Interviewer: The target is a DUF255 domain-containing protein from Campylobacterota: MKGRAMRNMMKLWAVVLLFGTVLFGAELHWEEDTATAFAKAKAENKNVMLMVEASRCRWCEKMKEETLSNEEVQKRLQNYILVKVLRSDKEEMKVLPESYYPAPSTFFMTPDGEIIERAIGFFEAEDFITYINDVEAN

The starting design is a minibinder of 71 residues: QRNRRRREFKEGLVELVNDHESLEEILGMIKFVYKAYLEVKDEDKELAEELIKQIKQLFEKYEKKYKEENQ

Co-folded model of the target and the binder:
Amino acid sequence: MKGRAMRNMMKLWAVVLLFGTVLFGAELHWEEDTATAFAKAKAENKNVMLMVEASRCRWCEKMKEETLSNEEVQKRLQNYILVKVLRSDKEEMKVLPESYYPAPSTFFMTPDGEIIERAIGFFEAEDFITYINDVEAN
Amino acid sequence: QRNRRRREFKEGLVELVNDHESLEEILGMIKFVYKAYLEVKDEDKELAEELIKQIKQLFEKYEKKYKEENQ
Repeated sequence: MKGRAMRNMMKLWAVVLLFGTVLFGAELHWEEDTATAFAKAKAENKNVMLMVEASRCRWCEKMKEETLSNEEVQKRLQNYILVKVLRSDKEEMKVLPESYYPAPSTFFMTPDGEIIERAIGFFEAEDFITYINDVEAN
Repeated sequence: QRNRRRREFKEGLVELVNDHESLEEILGMIKFVYKAYLEVKDEDKELAEELIKQIKQLFEKYEKKYKEENQ
């Protein structure tokens, strides 16, 4: 069991690592909820990007498919703690100053919950990058 | 700040007027656009008029949806 079986398990590990590294680019990691996102933002000293969504939201799907899938957008968003909030979730929406926003709406926020910049509605990748630039220019 | 709100209201909101399906969502959007109107009405007459047109479209959508739900 020791020499042959161990070597075969290590070869399997190497194959998994190879496929994992080749197949993934700048994958986005979404935190479970706003409390987790802001706690992590404070611990890591990173800003938060919070996206307000609604169920059955055509423009939210288009944003995910066309804008958030863009390679440069994904690269830029690695510097942020990411979280999504359903507009119908009244408790989660309390981190924002209004109880209603169009979906999608994107908020760049400090770890303390102050809004740095907001993008209301759908934006293509080029336009969305201008909002990121504005956050980072501050 | 005012230039960003102007871009936000001209570019972002136009696409969203046609996405809302429930009476509650339509009213929420009307309230949101009305607040935008109040912010700009003394500073940008052209944008204010466009926001009023969007509010009218939202009320028409509300009326249509209300009739559908009350038949």

Where do they meet?

Designer: The binder uses two helices and the loop between them. Its first helix lies against target Ile120 and Asp134, its loop against target Trp59 and Pro102, and its second helix mainly along a target loop carrying Glu98, Tyr100, Tyr101 and Pro102. Structures and outcomes are computed rather than measured, each effect coming from a comparison of predicted interfaces.

Interviewer: Each step changes the best binder so far, the incumbent. What does Met29 to Val do?

Designer: Met29, in the second helix, rests on target Tyr100 and Pro102. The variant scores below the incumbent and has no reliable predicted placement. Valine is probably too short to reach those rings.

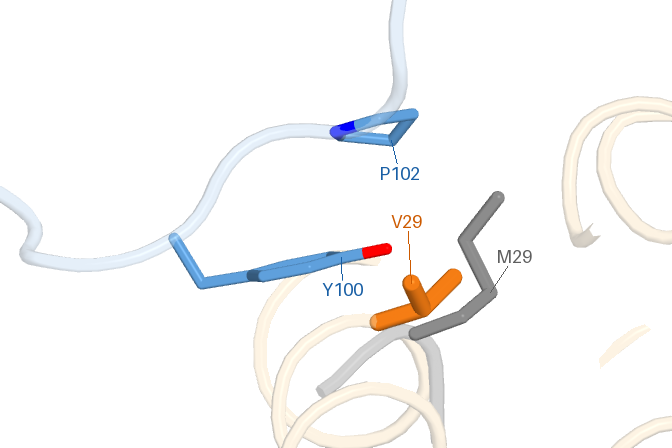
Met29 to Val beside target Tyr100 and Pro102, with the old side chain gray, the new one orange and target residues blue. Here and below, any dashes link polar atoms that lie close in one sampled model; the discussion ignores those that don't recur across predictions.

Interviewer: And Gly12 to Arg?

Designer: This loop glycine only grazes target Ile120 and Gly121. The change scores about level, so it is not kept. Arginine hydrogen-bonds to the backbone of target Phe122, and the binder shifts, bringing its Arg5 to target Tyr131 and Asp134. Why these additions bring no gain is unclear.

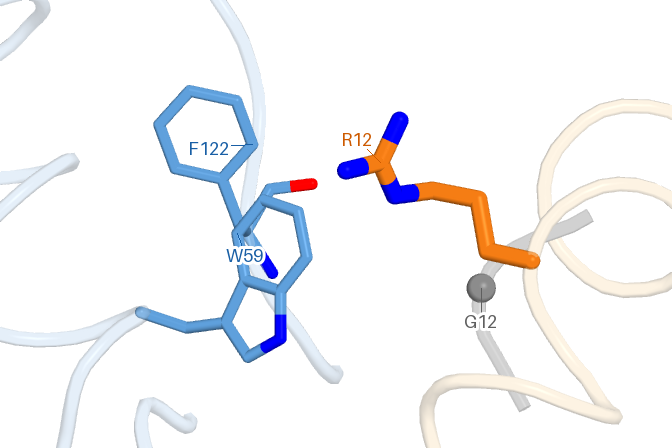
Gly12 to Arg near target Trp59 and Phe122, with the old binder laid onto the new pose.

Interviewer: What about Phe32 to Val?

Designer: From the second helix, Phe32 presses against target Tyr101, Pro102 and Ile120. Valine scores below it, and the binder's position becomes uncertain. A small side chain probably cannot span the target's loop and strand as the ring does.

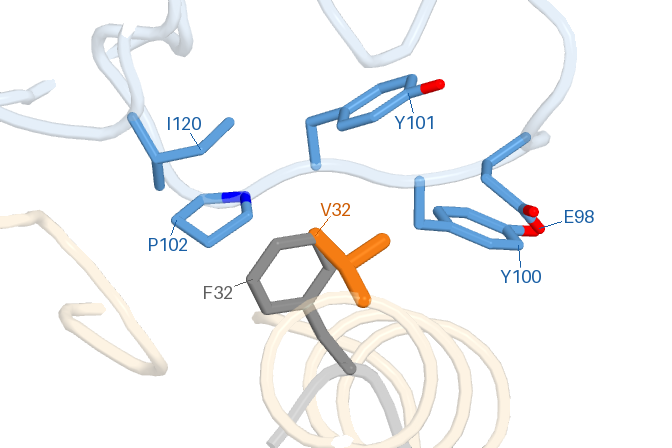
Phe32 to Val among target Tyr100, Tyr101, Pro102 and Ile120.

Interviewer: Glu25 to Trp?

Designer: Glu25, on the same helix, lightly brushes target Arg87 and Tyr100. This step scores below the incumbent, with no dependable model of the complex. A bulky neutral ring may suit the arginine's surroundings less than an acid does.

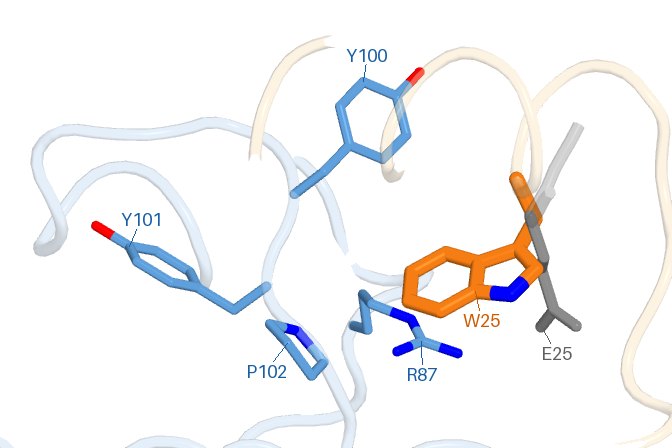
Glu25 to Trp with target Arg87, Tyr100, Tyr101 and Pro102.

Interviewer: How does Phe9 to Gln fare?

Designer: Phe9, in the first helix, has no consistent contact with the target. Glutamine scores far above it, making this the new incumbent. It hydrogen-bonds to target Tyr131 and the Arg118 backbone, and lies against target Ala119, Ile120 and Phe123. The binder shifts, so its Arg5 meets target Tyr131, its Arg6 pairs with target Glu117, and its Phe32 reaches target Tyr100. The amide probably helps by satisfying polar groups along the target strand, which a phenyl ring cannot do.

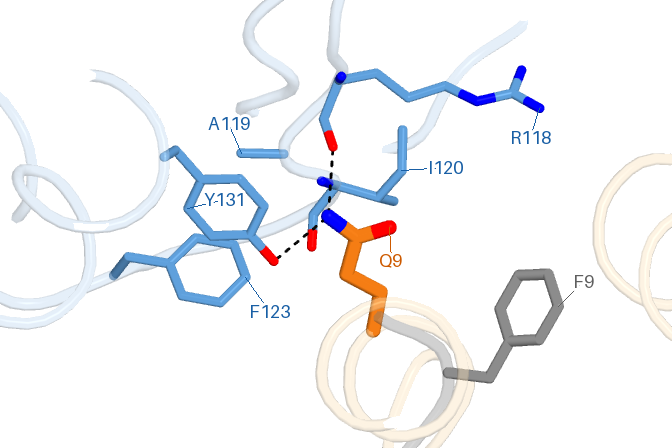
Phe9 to Gln with target Arg118, Ala119, Ile120, Phe123 and Tyr131.

Interviewer: With Gln9 in place, what of Lys35 to Tyr?

Designer: Lys35 forms a salt bridge from the second helix to target Glu98. The variant scores far below the incumbent and cannot be placed with confidence. Losing the charge pair is the likely cause.

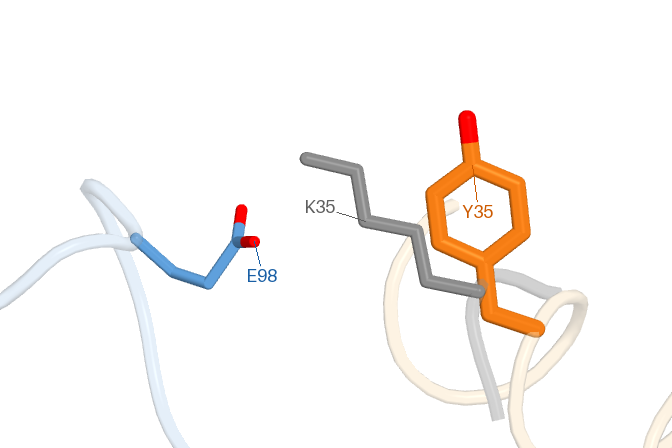
Lys35 to Tyr beside target Glu98.

Interviewer: Asn18 to Lys?

Designer: Asn18, in the loop, hydrogen-bonds to target Arg58. Lysine scores far below it. The bond disappears and the new side chain leans on target Trp59, plausibly because the arginine repels another positive charge.

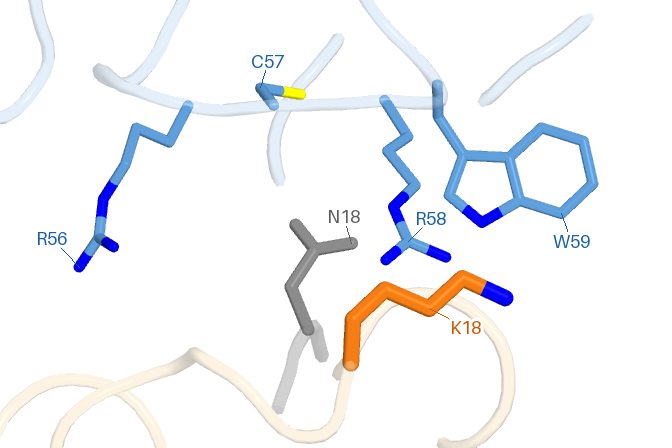
Asn18 to Lys with target Arg56, Cys57, Arg58 and Trp59.

Interviewer: What happens with Leu16 to Ala?

Designer: This loop leucine nestles among target Trp59, Pro102 and Gly121. The change scores far below the incumbent. Alanine only skims target Trp59, Pro102 and Ala103, probably leaving a hydrophobic space unfilled.

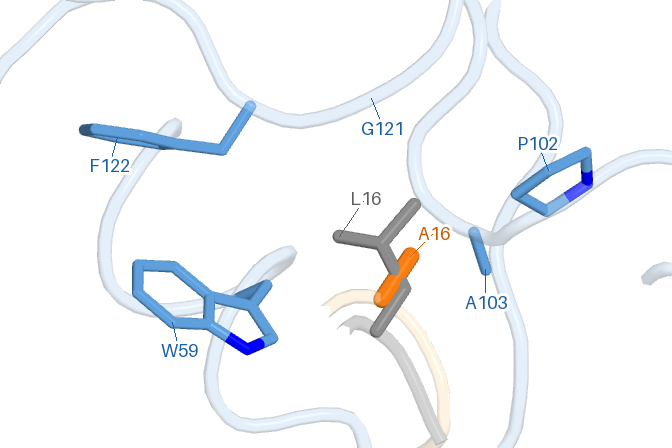
Leu16 to Ala among target Trp59, Pro102, Ala103 and Gly121.

Interviewer: And Asn18 to Asp?

Designer: Again the starting contact is the hydrogen bond to target Arg58. The two designs score about the same, and Asn18 stays. Aspartate lies against that arginine and bonds to its backbone, while binder Arg6 loses its bridge to target Glu117. The acid forms no salt bridge, perhaps for lack of reach.

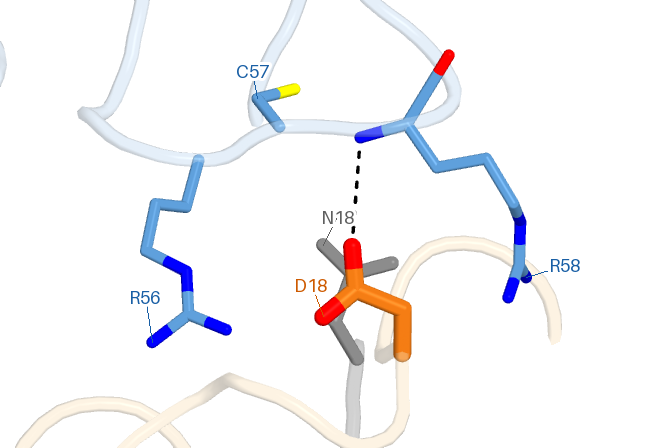
Asn18 to Asp with target Arg56, Cys57 and Arg58.

Interviewer: Leu16 to Phe?

Designer: Against leucine, with its contacts to target Trp59, Pro102 and Gly121, phenylalanine scores roughly even and is not adopted. It keeps those partners and adds target Phe122. The space seems to accept extra bulk without rewarding it.

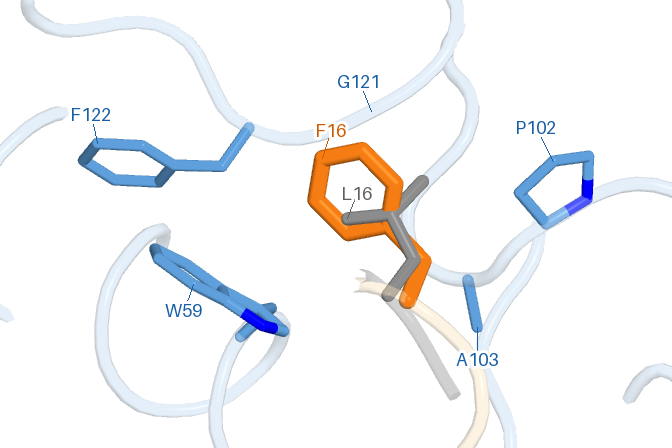
Leu16 to Phe among target Trp59, Pro102, Gly121 and Phe122.

Interviewer: What about Phe32 to Pro?

Designer: The ring now touches target Tyr100, Tyr101, Pro102 and Ile120. Proline scores far below it, and no trustworthy arrangement emerges. Like valine it removes the aromatic surface, and it may also distort the helix.

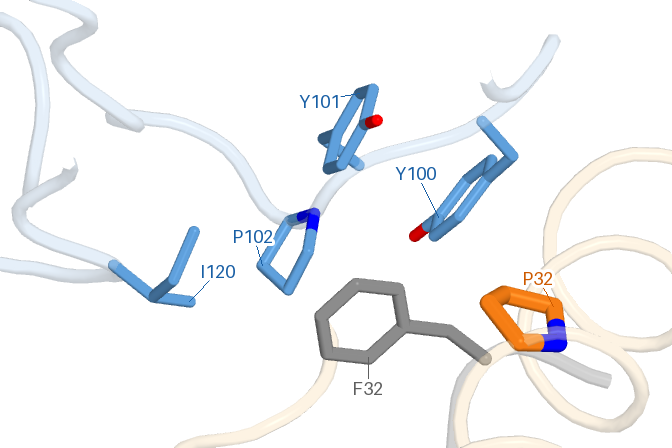
Phe32 to Pro near target Tyr100, Tyr101, Pro102 and Ile120, with the variant laid onto the earlier pose.

Interviewer: And Asn18 to Glu?

Designer: Asparagine still offers its hydrogen bond to target Arg58. Glutamate scores above it and joins Gln9 in the incumbent. It sits against target Cys57 and Arg58, bonds to the arginine's backbone and forms a salt bridge with its side chain. Binder His20 also gains a bond to the backbone of target Arg56. Given lysine and aspartate, the position seems to reward negative charge combined with enough length.

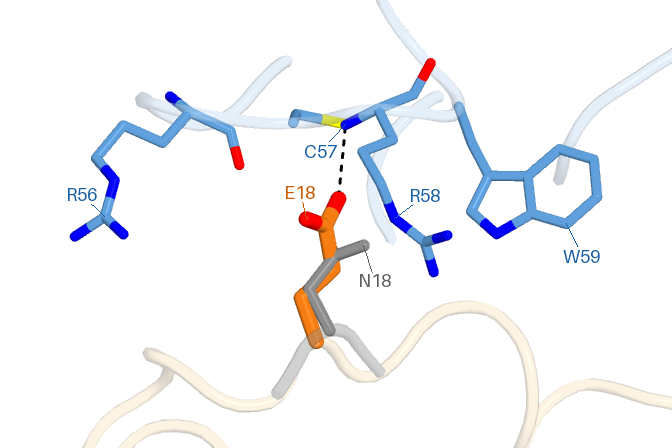
Asn18 to Glu with target Arg56, Cys57, Arg58 and Trp59.

Interviewer: How does Leu16 to Val compare?

Designer: In this incumbent, Leu16 contacts target Trp59 and Pro102. Valine scores far below it, leaving the complex poorly defined. Taken with alanine and phenylalanine, this suggests a hydrophobic side chain here must be at least about leucine's size.

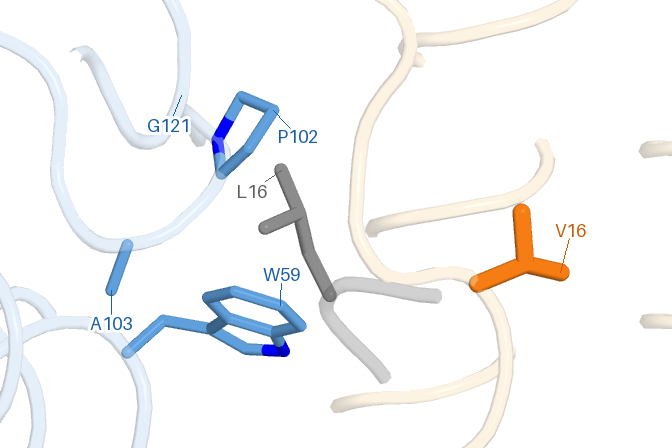
Leu16 to Val near target Trp59 and Pro102, with the variant laid onto the earlier pose.

Interviewer: His20 to Phe?

Designer: His20, in the loop, rests on target Arg56 and hydrogen-bonds to its backbone. This step scores far below the incumbent. Phenylalanine makes only a glancing contact with target Tyr100. Other contacts rearrange: binder Glu18 gains a bridge to target Arg87, for instance, while binder Glu15 loses its backbone bond to target Trp59. Histidine's polar nitrogens probably supply something a plain ring cannot.

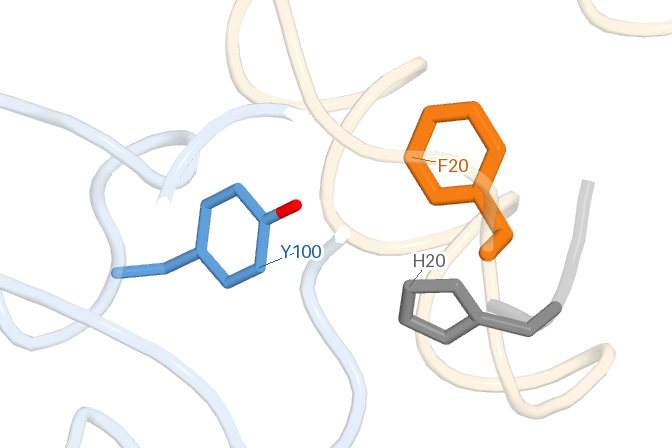
His20 to Phe near target Tyr100, with the old binder laid onto the new pose.

Interviewer: What does Gly28 to Asn do?

Designer: Gly28, in the second helix, hardly reaches target Tyr100. The variant scores on a par with the incumbent, which stays. Asparagine settles against that tyrosine and the binder shifts. Its Arg6 meets target Arg118 and its Arg7 pairs backbones with target Arg118 and Ile120, but its Arg5 leaves target Thr130, Tyr131 and Asp134. The gains and losses may cancel.

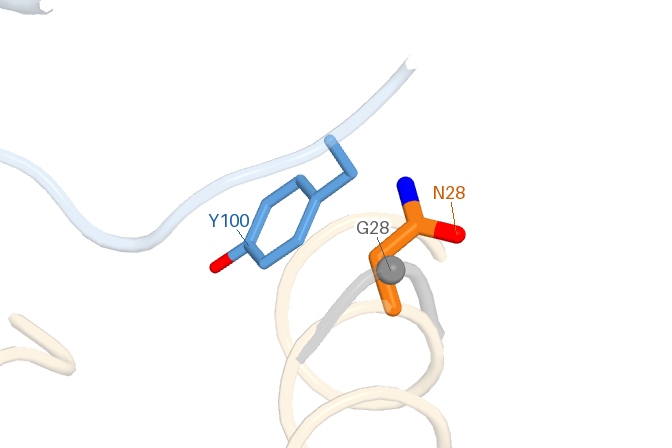
Gly28 to Asn beside target Tyr100.

Interviewer: Lys10 to Tyr?

Designer: Lys10, in the first helix, has no stable partner on the target. Tyrosine scores above it and is carried forward. It hydrogen-bonds to target Arg118, whose positive charge may favor a neutral neighbor over lysine. Binder Glu8 gains contacts with target Phe123 and Tyr131, and binder Arg5 bonds to the backbone of target Thr130. Meanwhile binder Gln9 gives up its bonds to target Arg118 and Tyr131, and binder Arg6 its bridge to target Glu117, so the benefit may lie in the whole rearrangement.

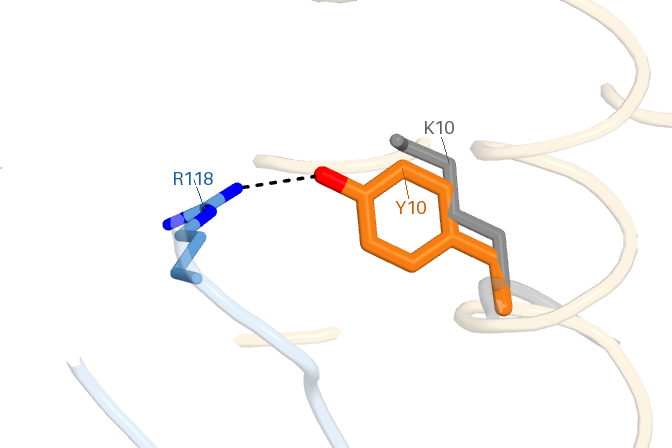
Lys10 to Tyr beside target Arg118.

Interviewer: What about Arg5 to Met?

Designer: Arg5, also in the first helix, lies along target Thr130 and Tyr131, hydrogen-bonds to that threonine and forms a salt bridge with target Asp134. The change scores below the incumbent. Methionine goes to target Ile120, and binder Arg6 takes over the vacated patch, while binder Glu8 loses its bond to target Tyr131 and binder Leu13 leaves target Pro102. The patch seems to favor an arginine, and borrowing the neighbor apparently has a cost.

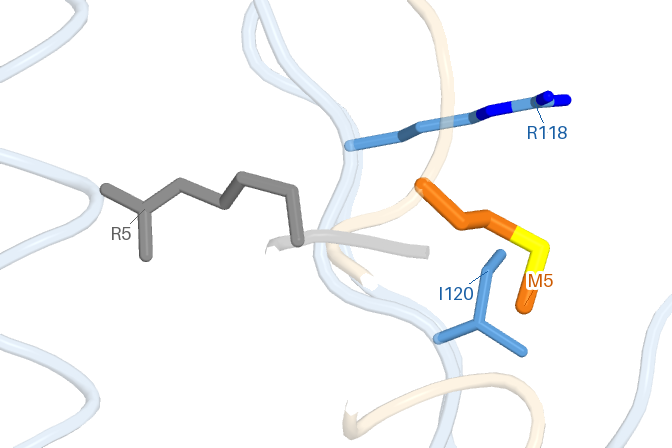
Arg5 to Met near target Arg118 and Ile120, with the old binder laid onto the new pose.

Interviewer: Glu25 to Asp?

Designer: Glu25 by now forms a salt bridge with target Arg87. Aspartate scores about level and is not kept. The bridge survives, although binder Gln9 loses touch with target Phe123. Either acid appears to serve.

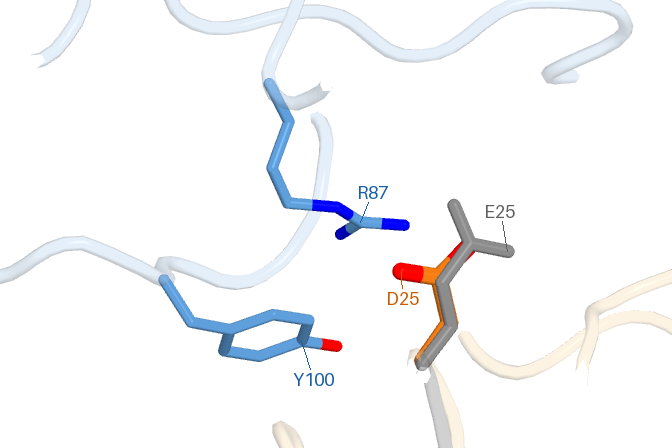
Glu25 to Asp with target Arg87 and Tyr100.

Interviewer: And Gly28 to Asn, now that the binder carries Tyr10?

Designer: Glycine still only brushes target Tyr100. Once more the variant scores about even, and glycine stays. Asparagine rests on that tyrosine, and binder Glu39 gains a salt bridge to target Arg118. There seems to be room here, but little benefit from filling it this way.

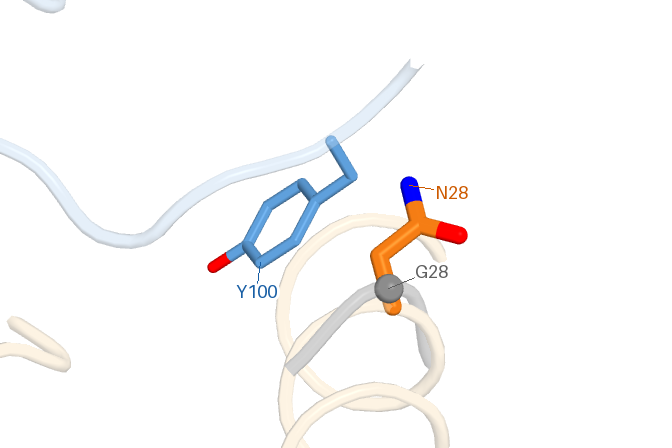
Gly28 to Asn next to target Tyr100.

Interviewer: Which design is best overall?

Designer: The one combining Phe9 to Gln, Asn18 to Glu and Lys10 to Tyr. It scores far above the start, and its interface is predicted with confidence.

Its sequence is: QRNRRRREQYEGLVELVEDHESLEEILGMIKFVYKAYLEVKDEDKELAEELIKQIKQLFEKYEKKYKEENQ

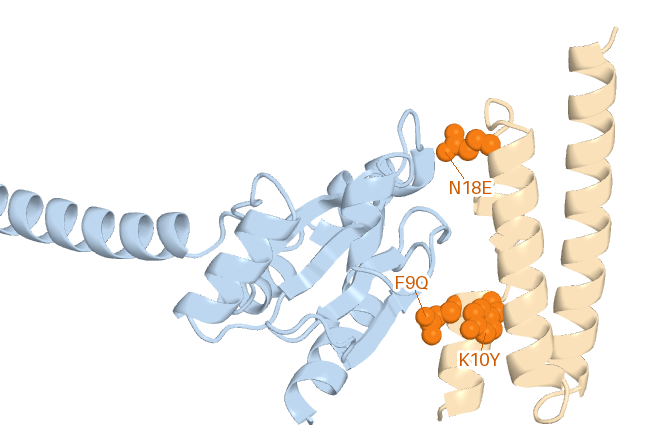
The whole final complex, with the target pale blue, the binder pale orange and the side chains that differ from the start as orange spheres.

Interviewer: So what does this target want from a binder?

Designer: On the binder's first helix, the predictions favor side chains that hydrogen-bond: Arg5 for target Thr130 and Asp134, Gln9 along the target strand at Ile120, and Tyr10 for target Arg118.

In the middle they favor large hydrophobic groups: leucine or phenylalanine at binder position 16 against target Trp59, and binder Met29 and Phe32 over target Tyr100 and Pro102.

Around that core they favor matched polar partners: binder Glu18 for target Arg58, binder His20 for the backbone of target Arg56, either acid at binder position 25 for target Arg87, and binder Lys35 for target Glu98.

They disfavor shrinking the core side chains, putting proline at binder position 32, facing target Arg58 with a positive charge, and trading the polar partners at binder positions 5, 20, 25 and 35 for largely hydrophobic ones. Added contacts alone, as at binder positions 12 and 28, do not ensure better predicted binding.